Sequence variants of a nanobody designed against a DUF721 domain-containing protein

The nanobody covered a mostly helical surface of its target, a DUF721 domain-containing protein from Nitrospinota. Aromatic and aliphatic side chains lay there among glutamates and neutral polar residues. All structures were computed, and the effect of each mutation was inferred from the predicted interface rather than measured.

Target sequence: MDKKLKKSSGRNWSEIRSVLFRSLPDEIFSKENQEEWLVYHWNLVVGKEISGVSSIDKMSRGILHVRVKGKEWVPVLDRLKMKIIQEINSRAGEQLLNGIVFKAVA

Starting nanobody sequence: EVQLVESGGGVVQPGGSLRLSCAASGFTIRDNFMYWYRQAAGIERELIAAISLLGRTKYVDSVKGRFTISRDNSENTMYLQMNSLRAEDTGLYYCARARSPFPSGFGNPVVDSWGQGTLVTVSS

Co-folded model of the target and the binder:
């Protein structure tokens, strides 16, 4: 991210952060807490059946990467993608996700 | 209808202890990321401690080892145990609810509920 704090192409985070941000208390905004939140809300939004065949891999630049057990699930989840994004963003109170990428695994 | 009410502030000598409470109504503390902030006179509010959905706690370095955040889900109440208090801990202490642990455009989480604050004075 992004301009590592400097010039970048106008994506979220990048240009405004270089001047306006104070040091974040990294001790408190840990990646573990962010991952905990994403897993919790993923499971709530998609329900037991889908959460049983999926897992969060990572989030990068607003794109959530999700592993899916069984490639037959990918078309199903792609059709639900926009609704899932909307629901997770509503729970976050901001536009947290810009997209989801599903990757089938064995 | 969401309310947060802090209590337990007071005057204490350096080295002393206080326990702050944050009673919540209109929502369930366990289902939210909860935070303690403090504000010294003339300074912006400082985030000092957090407790996650799973009960994981985090602290800024200035309070680590001295302050302990906890919660009691049956009372829907969060606590901040403050030990070994110092003069620089003087300030107004707020509890806060955030929807997520992701920073906003200004680096703080999206806080949607604040209490009124409870004053802690460490004199001398």
């Amino acid at each position: 991210m992004d301009k590592k704090l400097k010039k970048s192409s106008g994506r979220n985070w990048s240009e405004i952060r270089s001047v306006l941000f104070r040091s974040l208390p990294d001790e408190i905004f840990s990646k573990e807490n962010q991952e905990e939140w994403l897993v919790y809300h993923w499971n709530l939004v998609v329900g037991k059946e889908i959460s049983g065949v999926s897992s969060i891999d990572k989030m990068s630049r607003g794109i959530l990467h999700v592993r899916v057990k069984g490639k037959e699930w990918v078309p199903v989840l792609d059709r639900l993608k926009m609704k899932i994004i909307q629901e997770i963003n509503s729970r976050a109170g901001e536009q947290l996700l810009n997209g989801i990428v599903f990757k089938a695994v064995a | 209808e969401v309310q947060l009410v802090e209590s337990g502030g007071g005057v204490v000598q350096p080295g002393g202890s206080l326990r702050l409470s944050c009673a919540a109504s209109g929502f369930t503390i366990r289902d939210n990321f909860m935070y303690w902030y403090r504000q010294a006179a003339g300074i912006e509010r400082e985030l000092i401690a957090a407790i996650s959905l799973l009960g994981r706690t985090k602290y800024v370095d200035s309070v680590k080892g001295r302050f302990t955040i906890s919660r009691d889900n049956s009372e829907n109440t969060m606590y901040l145990q403050m030990n070994s208090l110092r003069a620089e801990d003087t300030g107004l202490y707020y509890c806060a609810r955030a929807r997520s642990p992701f920073p906003s455009g200004f680096g703080n989480p999206v806080v949607d509920s604040w209490g009124q604050g409870t004053l802690v004075t460490v004199s001398s």

The first trial, S104Y in CDR3, gave worse predicted binding than the starting design. Neither sequence could be placed reliably on the target, so no contact explained the difference. The starting design remained the current lead.

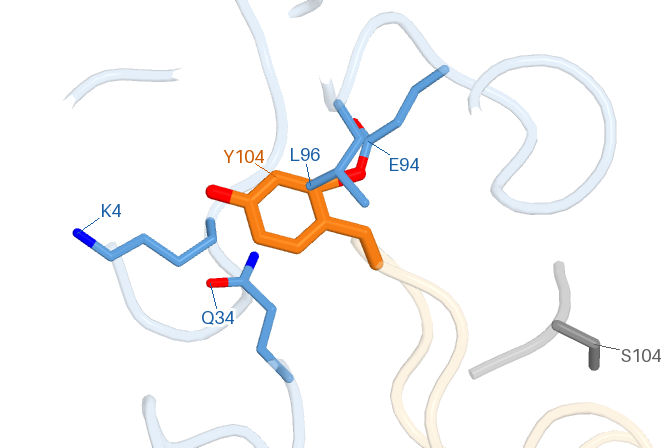
S104Y near target K4, Q34, E94 and L96, with the old side chain in gray, the new one in orange and target residues in blue. The close-ups each come from a single predicted structure, whose polar contacts are dashed; the description keeps to bonds found in a majority of the models.

The V110P variant was predicted to bind better and became the current lead. The nanobody now took a defined position on the target, although P110, in CDR3, made no consistent contact. Proline restricts the backbone, so it may have helped by holding the loop in a suitable shape.

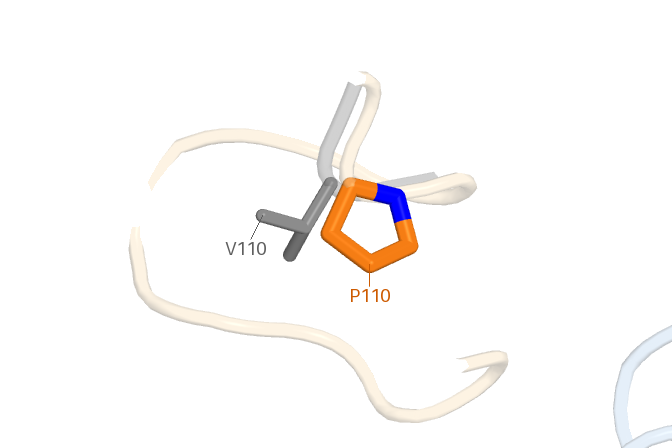
V110P, with the old binder laid onto the new pose and no target residue close enough to draw.

T57S/Y59D left the nanobody an about equally good binder in the prediction and was not kept. The pose shifted, but neither CDR2 position engaged the target consistently before or after, which may explain why even replacing an aromatic ring with an acid was tolerated.

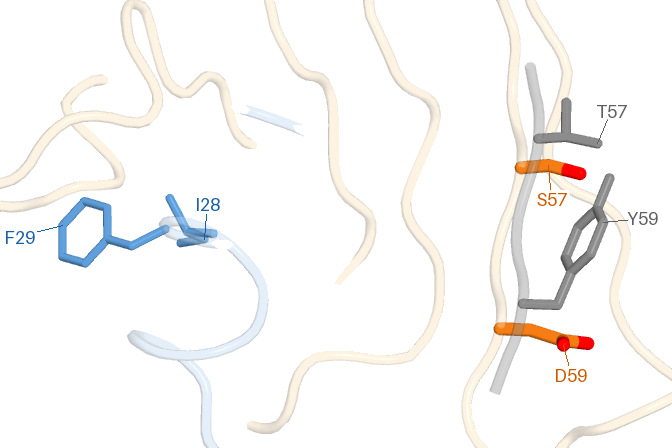
T57S/Y59D with target I28 and F29.

CDR3 was next changed by F106L/N108E, with no net effect on predicted binding. Position 106 had no regular partner as either residue, and N108 had only grazed target L20, so little was given up when E108 lost that contact. The pose moved, and the current lead was retained.

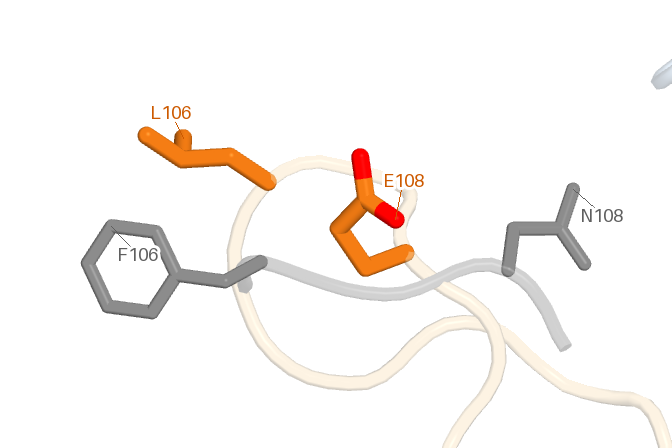
F106L/N108E, with the old binder laid onto the new pose and no target residue close enough to draw.

For L53A/R99I, predicted affinity fell far below that of the current lead. In CDR2, L53 had rested against target E36, W37 and Y40. In CDR3, R99 had made a backbone hydrogen bond to target W37 and touched target G93. The variant had no reliable pose. Alanine probably covered the aromatic patch poorly, but the trial did not separate the two mutations.

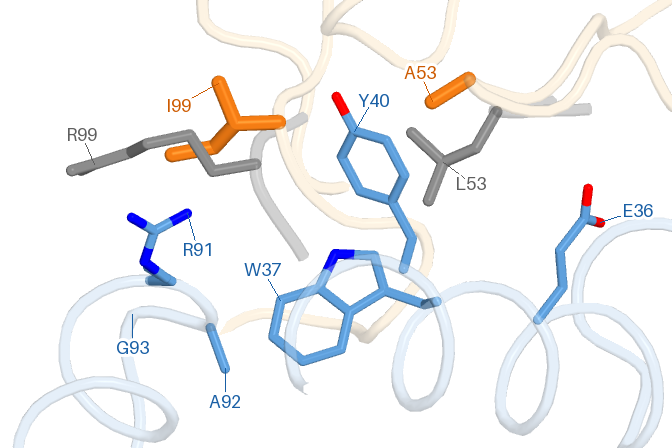
L53A/R99I with target E36, W37, Y40 and G93.

In short, P101F likely worsened binding. P101, in CDR3, had fitted against target N33, Q34 and W37, with a backbone hydrogen bond to that glutamine. With phenylalanine the placement became uncertain, suggesting that the site suited the compact ring and constrained backbone of proline.

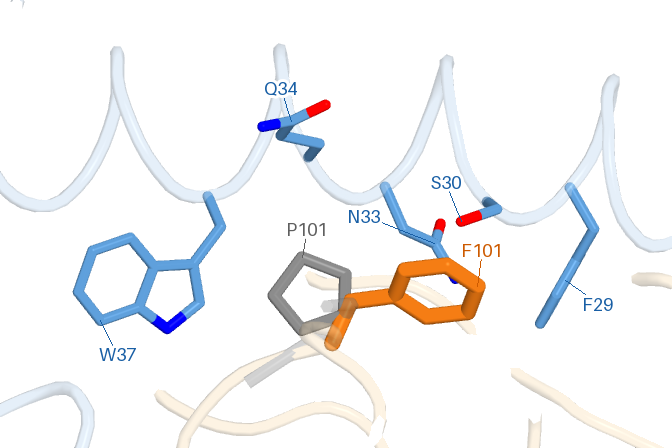
P101F with target N33, Q34 and W37.

The F33H/K58D variant was predicted to bind far worse. F33, in CDR1, had lain against target N33 and W37, whereas K58, in CDR2, had no consistent partner. No dependable complex emerged for the variant. Either a more polar ring beside the tryptophan or an added acid near a glutamate-rich surface could have been responsible.

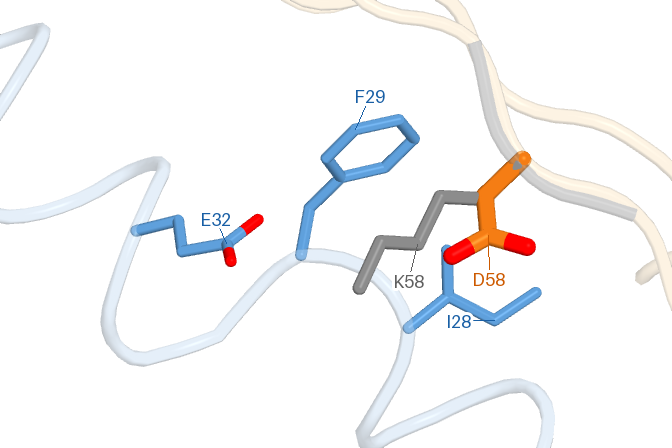
K58D, laid onto the earlier pose, with target I28, F29 and E32.

R56T left the nanobody a weaker predicted binder. R56, in CDR2, had leaned on target E32, hydrogen-bonded to its backbone and to target N33, and formed a salt bridge with target E36. Threonine has neither the reach nor the charge of arginine, which plausibly explained why the variant lacked a settled pose.

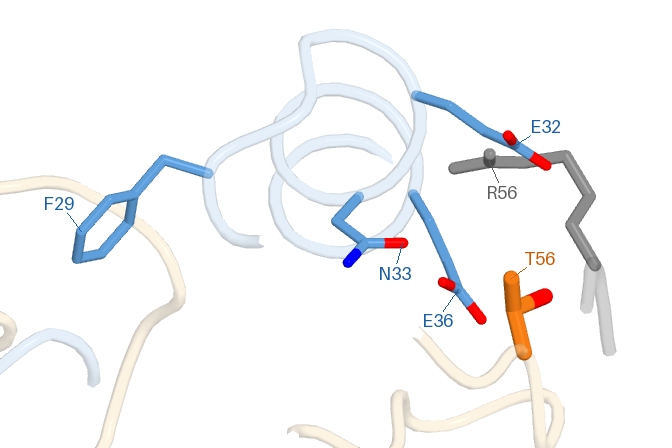
R56T with target E32, N33 and E36.

The nanobody was then changed by A50I/S52R/F106T, and predicted binding improved. In CDR2, A50 had brushed target I28, and the larger I50 also lightly reached target L24. The hydrogen bond from S52 to target E36 gave way to packing and a hydrogen bond between R52 and target N33. Position 106 in CDR3 stayed unengaged. The pose shifted, and R56 lost its hydrogen bond to target N33 and its salt bridge with target E36. No single mutation could be credited, and all three passed into the current lead.

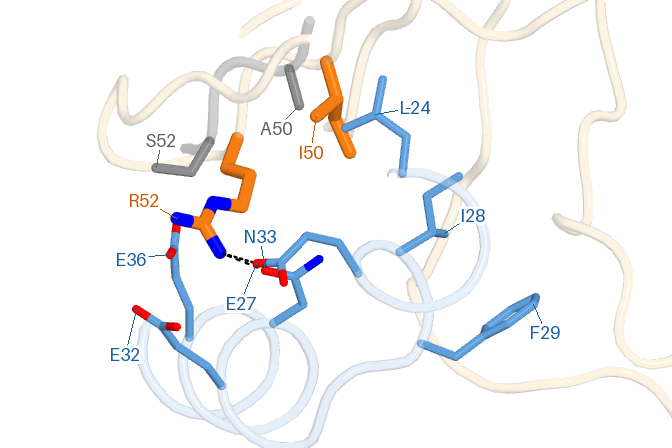
A50I/S52R with target L24, I28, N33 and E36.

With R99Q, predicted affinity was neither appreciably raised nor lowered, and the current lead stood. R99 had made a backbone hydrogen bond to target W37 and packed against target A92 and G93, while Q99 only skimmed the tryptophan. In the shifted pose, D31 and S100 also lost contacts, but binder Y35, Y37 and L47 gained target N33, L24 and E27, respectively, perhaps in compensation. Arginine thus appeared dispensable here, which hinted at a role for L53A in the earlier double mutant, although isoleucine at 99 was never tested alone.

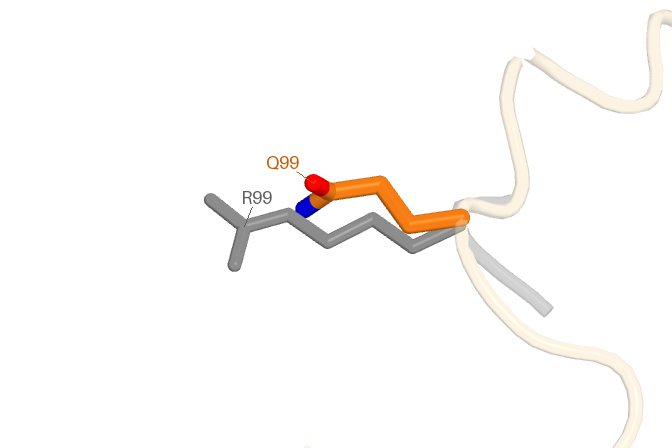
R99Q, with the old binder laid onto the new pose and no target residue close enough to draw.

The result for F33W/S100V/P101I was likely worse binding. W33 kept the contact with target N33 but lost target W37. S100 and P101 had both packed against that tryptophan, whereas V100 and I101 merely brushed it, and the backbone hydrogen bond to target Q34 disappeared. As the pose moved, L54 gained target V39 and Y40, while D31 left target Y40 and H41. A looser fit around target W37 was a plausible shared cause.

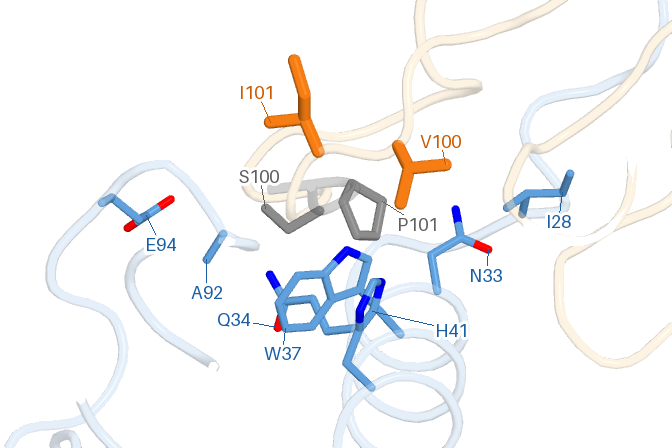
S100V/P101I with target N33, Q34, W37 and A92.

The Y35K variant was predicted to bind far worse. Y35, in CDR1, had packed against target I28, and with lysine the nanobody could no longer be placed with confidence. A flexible, charged side chain was probably a poor substitute for an aromatic ring against this hydrophobic residue.

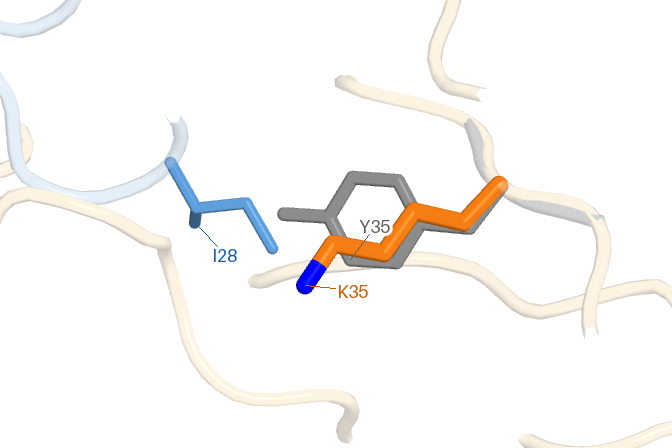
Y35K, laid onto the earlier pose, with target I28.

N32Y made the nanobody a stronger predicted binder and was carried into the current lead. Neither residue at this CDR1 position touched the target consistently. The pose shifted, bringing P110 against target I28, while F33 lost its packing and R99 its backbone hydrogen bond with target W37. These contacts did not clearly explain the gain.

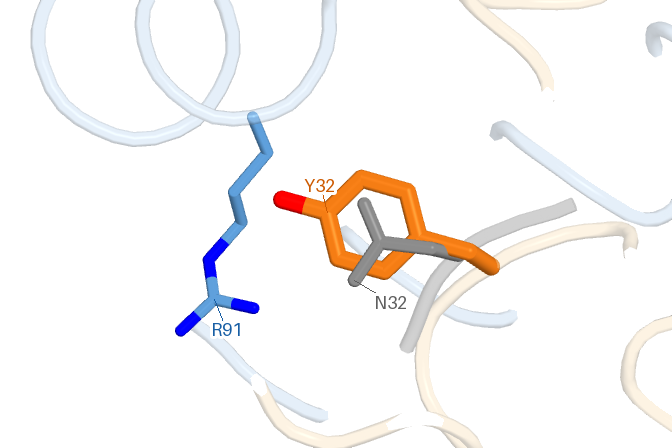
N32Y with target R91.

The next change was Y35V/G107W, and a large impairment of predicted binding followed. Y35 had covered target I28, and G107, in CDR3, had only grazed target R17. The variant found no reliable placement. Valine may have been too short to replace the ring, consistent with the loss seen for lysine, but a bulky tryptophan in place of glycine could also have disturbed the loop.

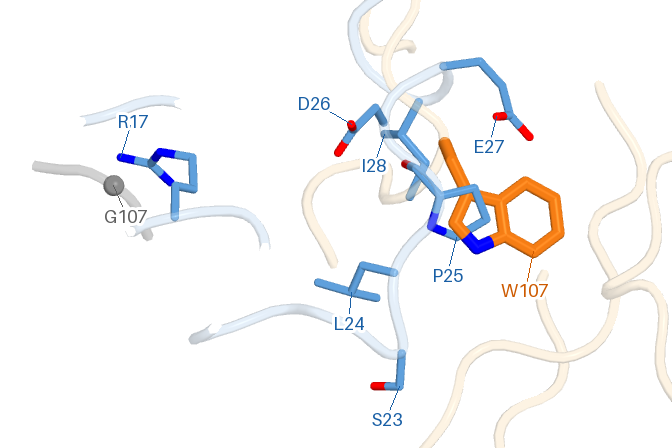
G107W, laid onto the earlier pose, with target R17 and S23 through I28.

For R52S/P109R, predicted affinity rose far above that of the current lead, which this variant replaced. By this stage R52 had salt bridges with target E32 and E36 and a hydrogen bond to target N33, whereas the restored serine simply hydrogen-bonded to target E36. In the new pose F33 regained target W37, I50 packed against target L24 and R56 against target E32, although L53 lost its packing on target E36. The smaller residue may have let its neighbors seat better. Position 109 in CDR3 had no consistent contact either way, but an effect on loop shape could not be excluded.

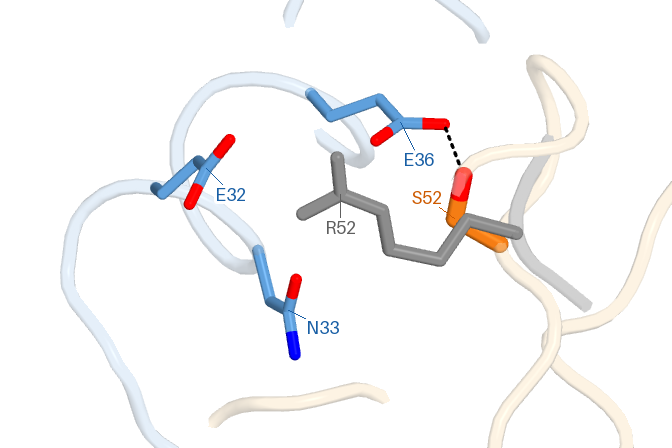
R52S with target E32, N33 and E36.

In brief, S52H likely weakened binding. Histidine hydrogen-bonded to target N33 instead of target E36, and F33 lost target W37 as it and L53 came against target E36. As with arginine in the preceding lead, a large residue at 52 coincided with F33 being off the tryptophan, suggesting that serine fitted better in this background.

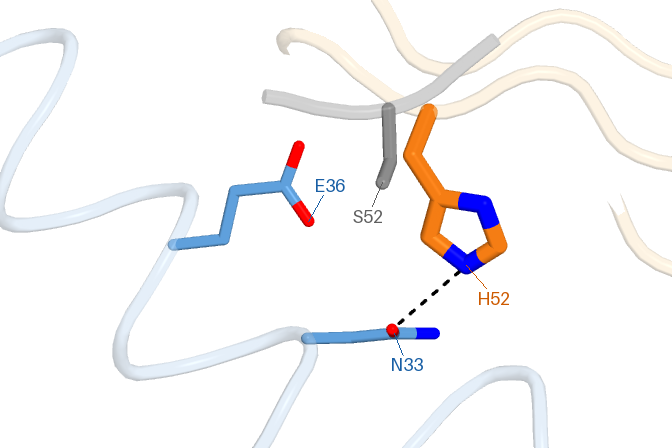
S52H with target N33 and E36.

The P110W variant was predicted to bind far worse. P110 had sat against target I28, whereas W110 lay against target F29, and N108 lost its own contact with that phenylalanine. R99 gained packing on target A92 and G93. Proline had now outranked both valine and tryptophan, which pointed to backbone shape mattering more here than hydrophobic bulk.

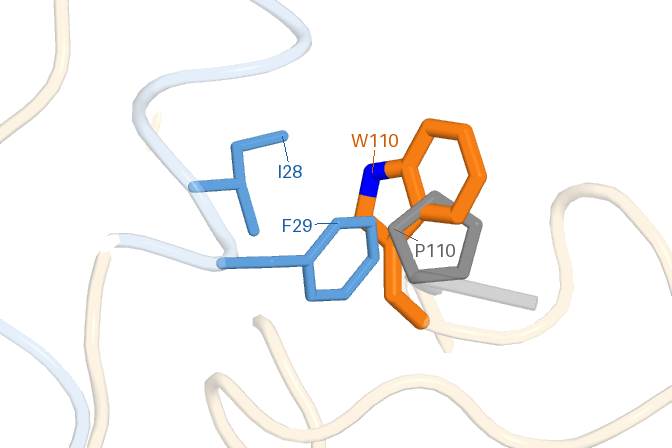
P110W with target I28 and F29.

The best design overall came from the R52S/P109R trial and differed from the start by N32Y/A50I/F106T/P109R/V110P. It had a confidently modelled interface and was predicted to bind far better than the starting nanobody.

Final nanobody sequence: EVQLVESGGGVVQPGGSLRLSCAASGFTIRDYFMYWYRQAAGIERELIAIISLLGRTKYVDSVKGRFTISRDNSENTMYLQMNSLRAEDTGLYYCARARSPFPSGTGNRPVDSWGQGTLVTVSS

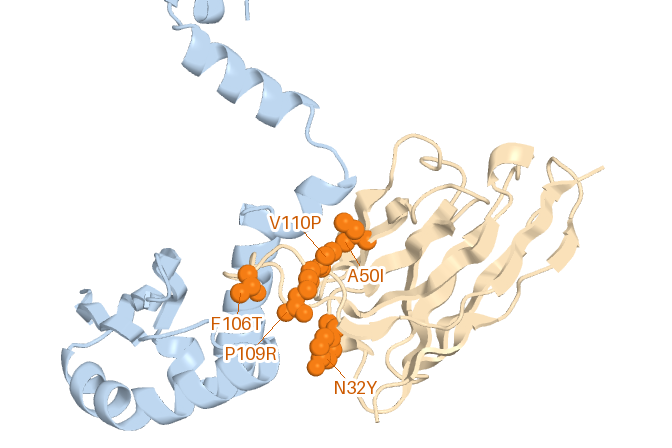
The final complex, with the target in pale blue, the binder in pale orange and side chains that differ from the start as orange spheres.

Taken together, the predictions favored a binder that surrounded target W37 with F33, L53, S100, P101 and F102, a largely nonpolar group with a compact proline at 101. F102, which was never varied, also reached target L38, M59 and L96. The hydrophobic patch at target L24 and I28 was best met by an aromatic Y35, aliphatic L47 and I50, and proline at 110. The acidic stretch was matched by a small hydrogen-bonding serine at 52 and by long basic side chains, with R56 pairing with target E32 and E36 and K58 with target E27. D31 added hydrogen bonds to target Y40 and H41. Tyrosine was preferred to asparagine at 32 despite lacking a consistent contact.

The predictions disfavored bulky replacements for P101 or P110, lysine at 35, histidine at 52 and threonine at 56. Variants altering F33, L53 or K58 also fared worse, though these positions were only tested in combination. The mutations tried at 57, 59, 106 and 108, and glutamine at 99, were tolerated.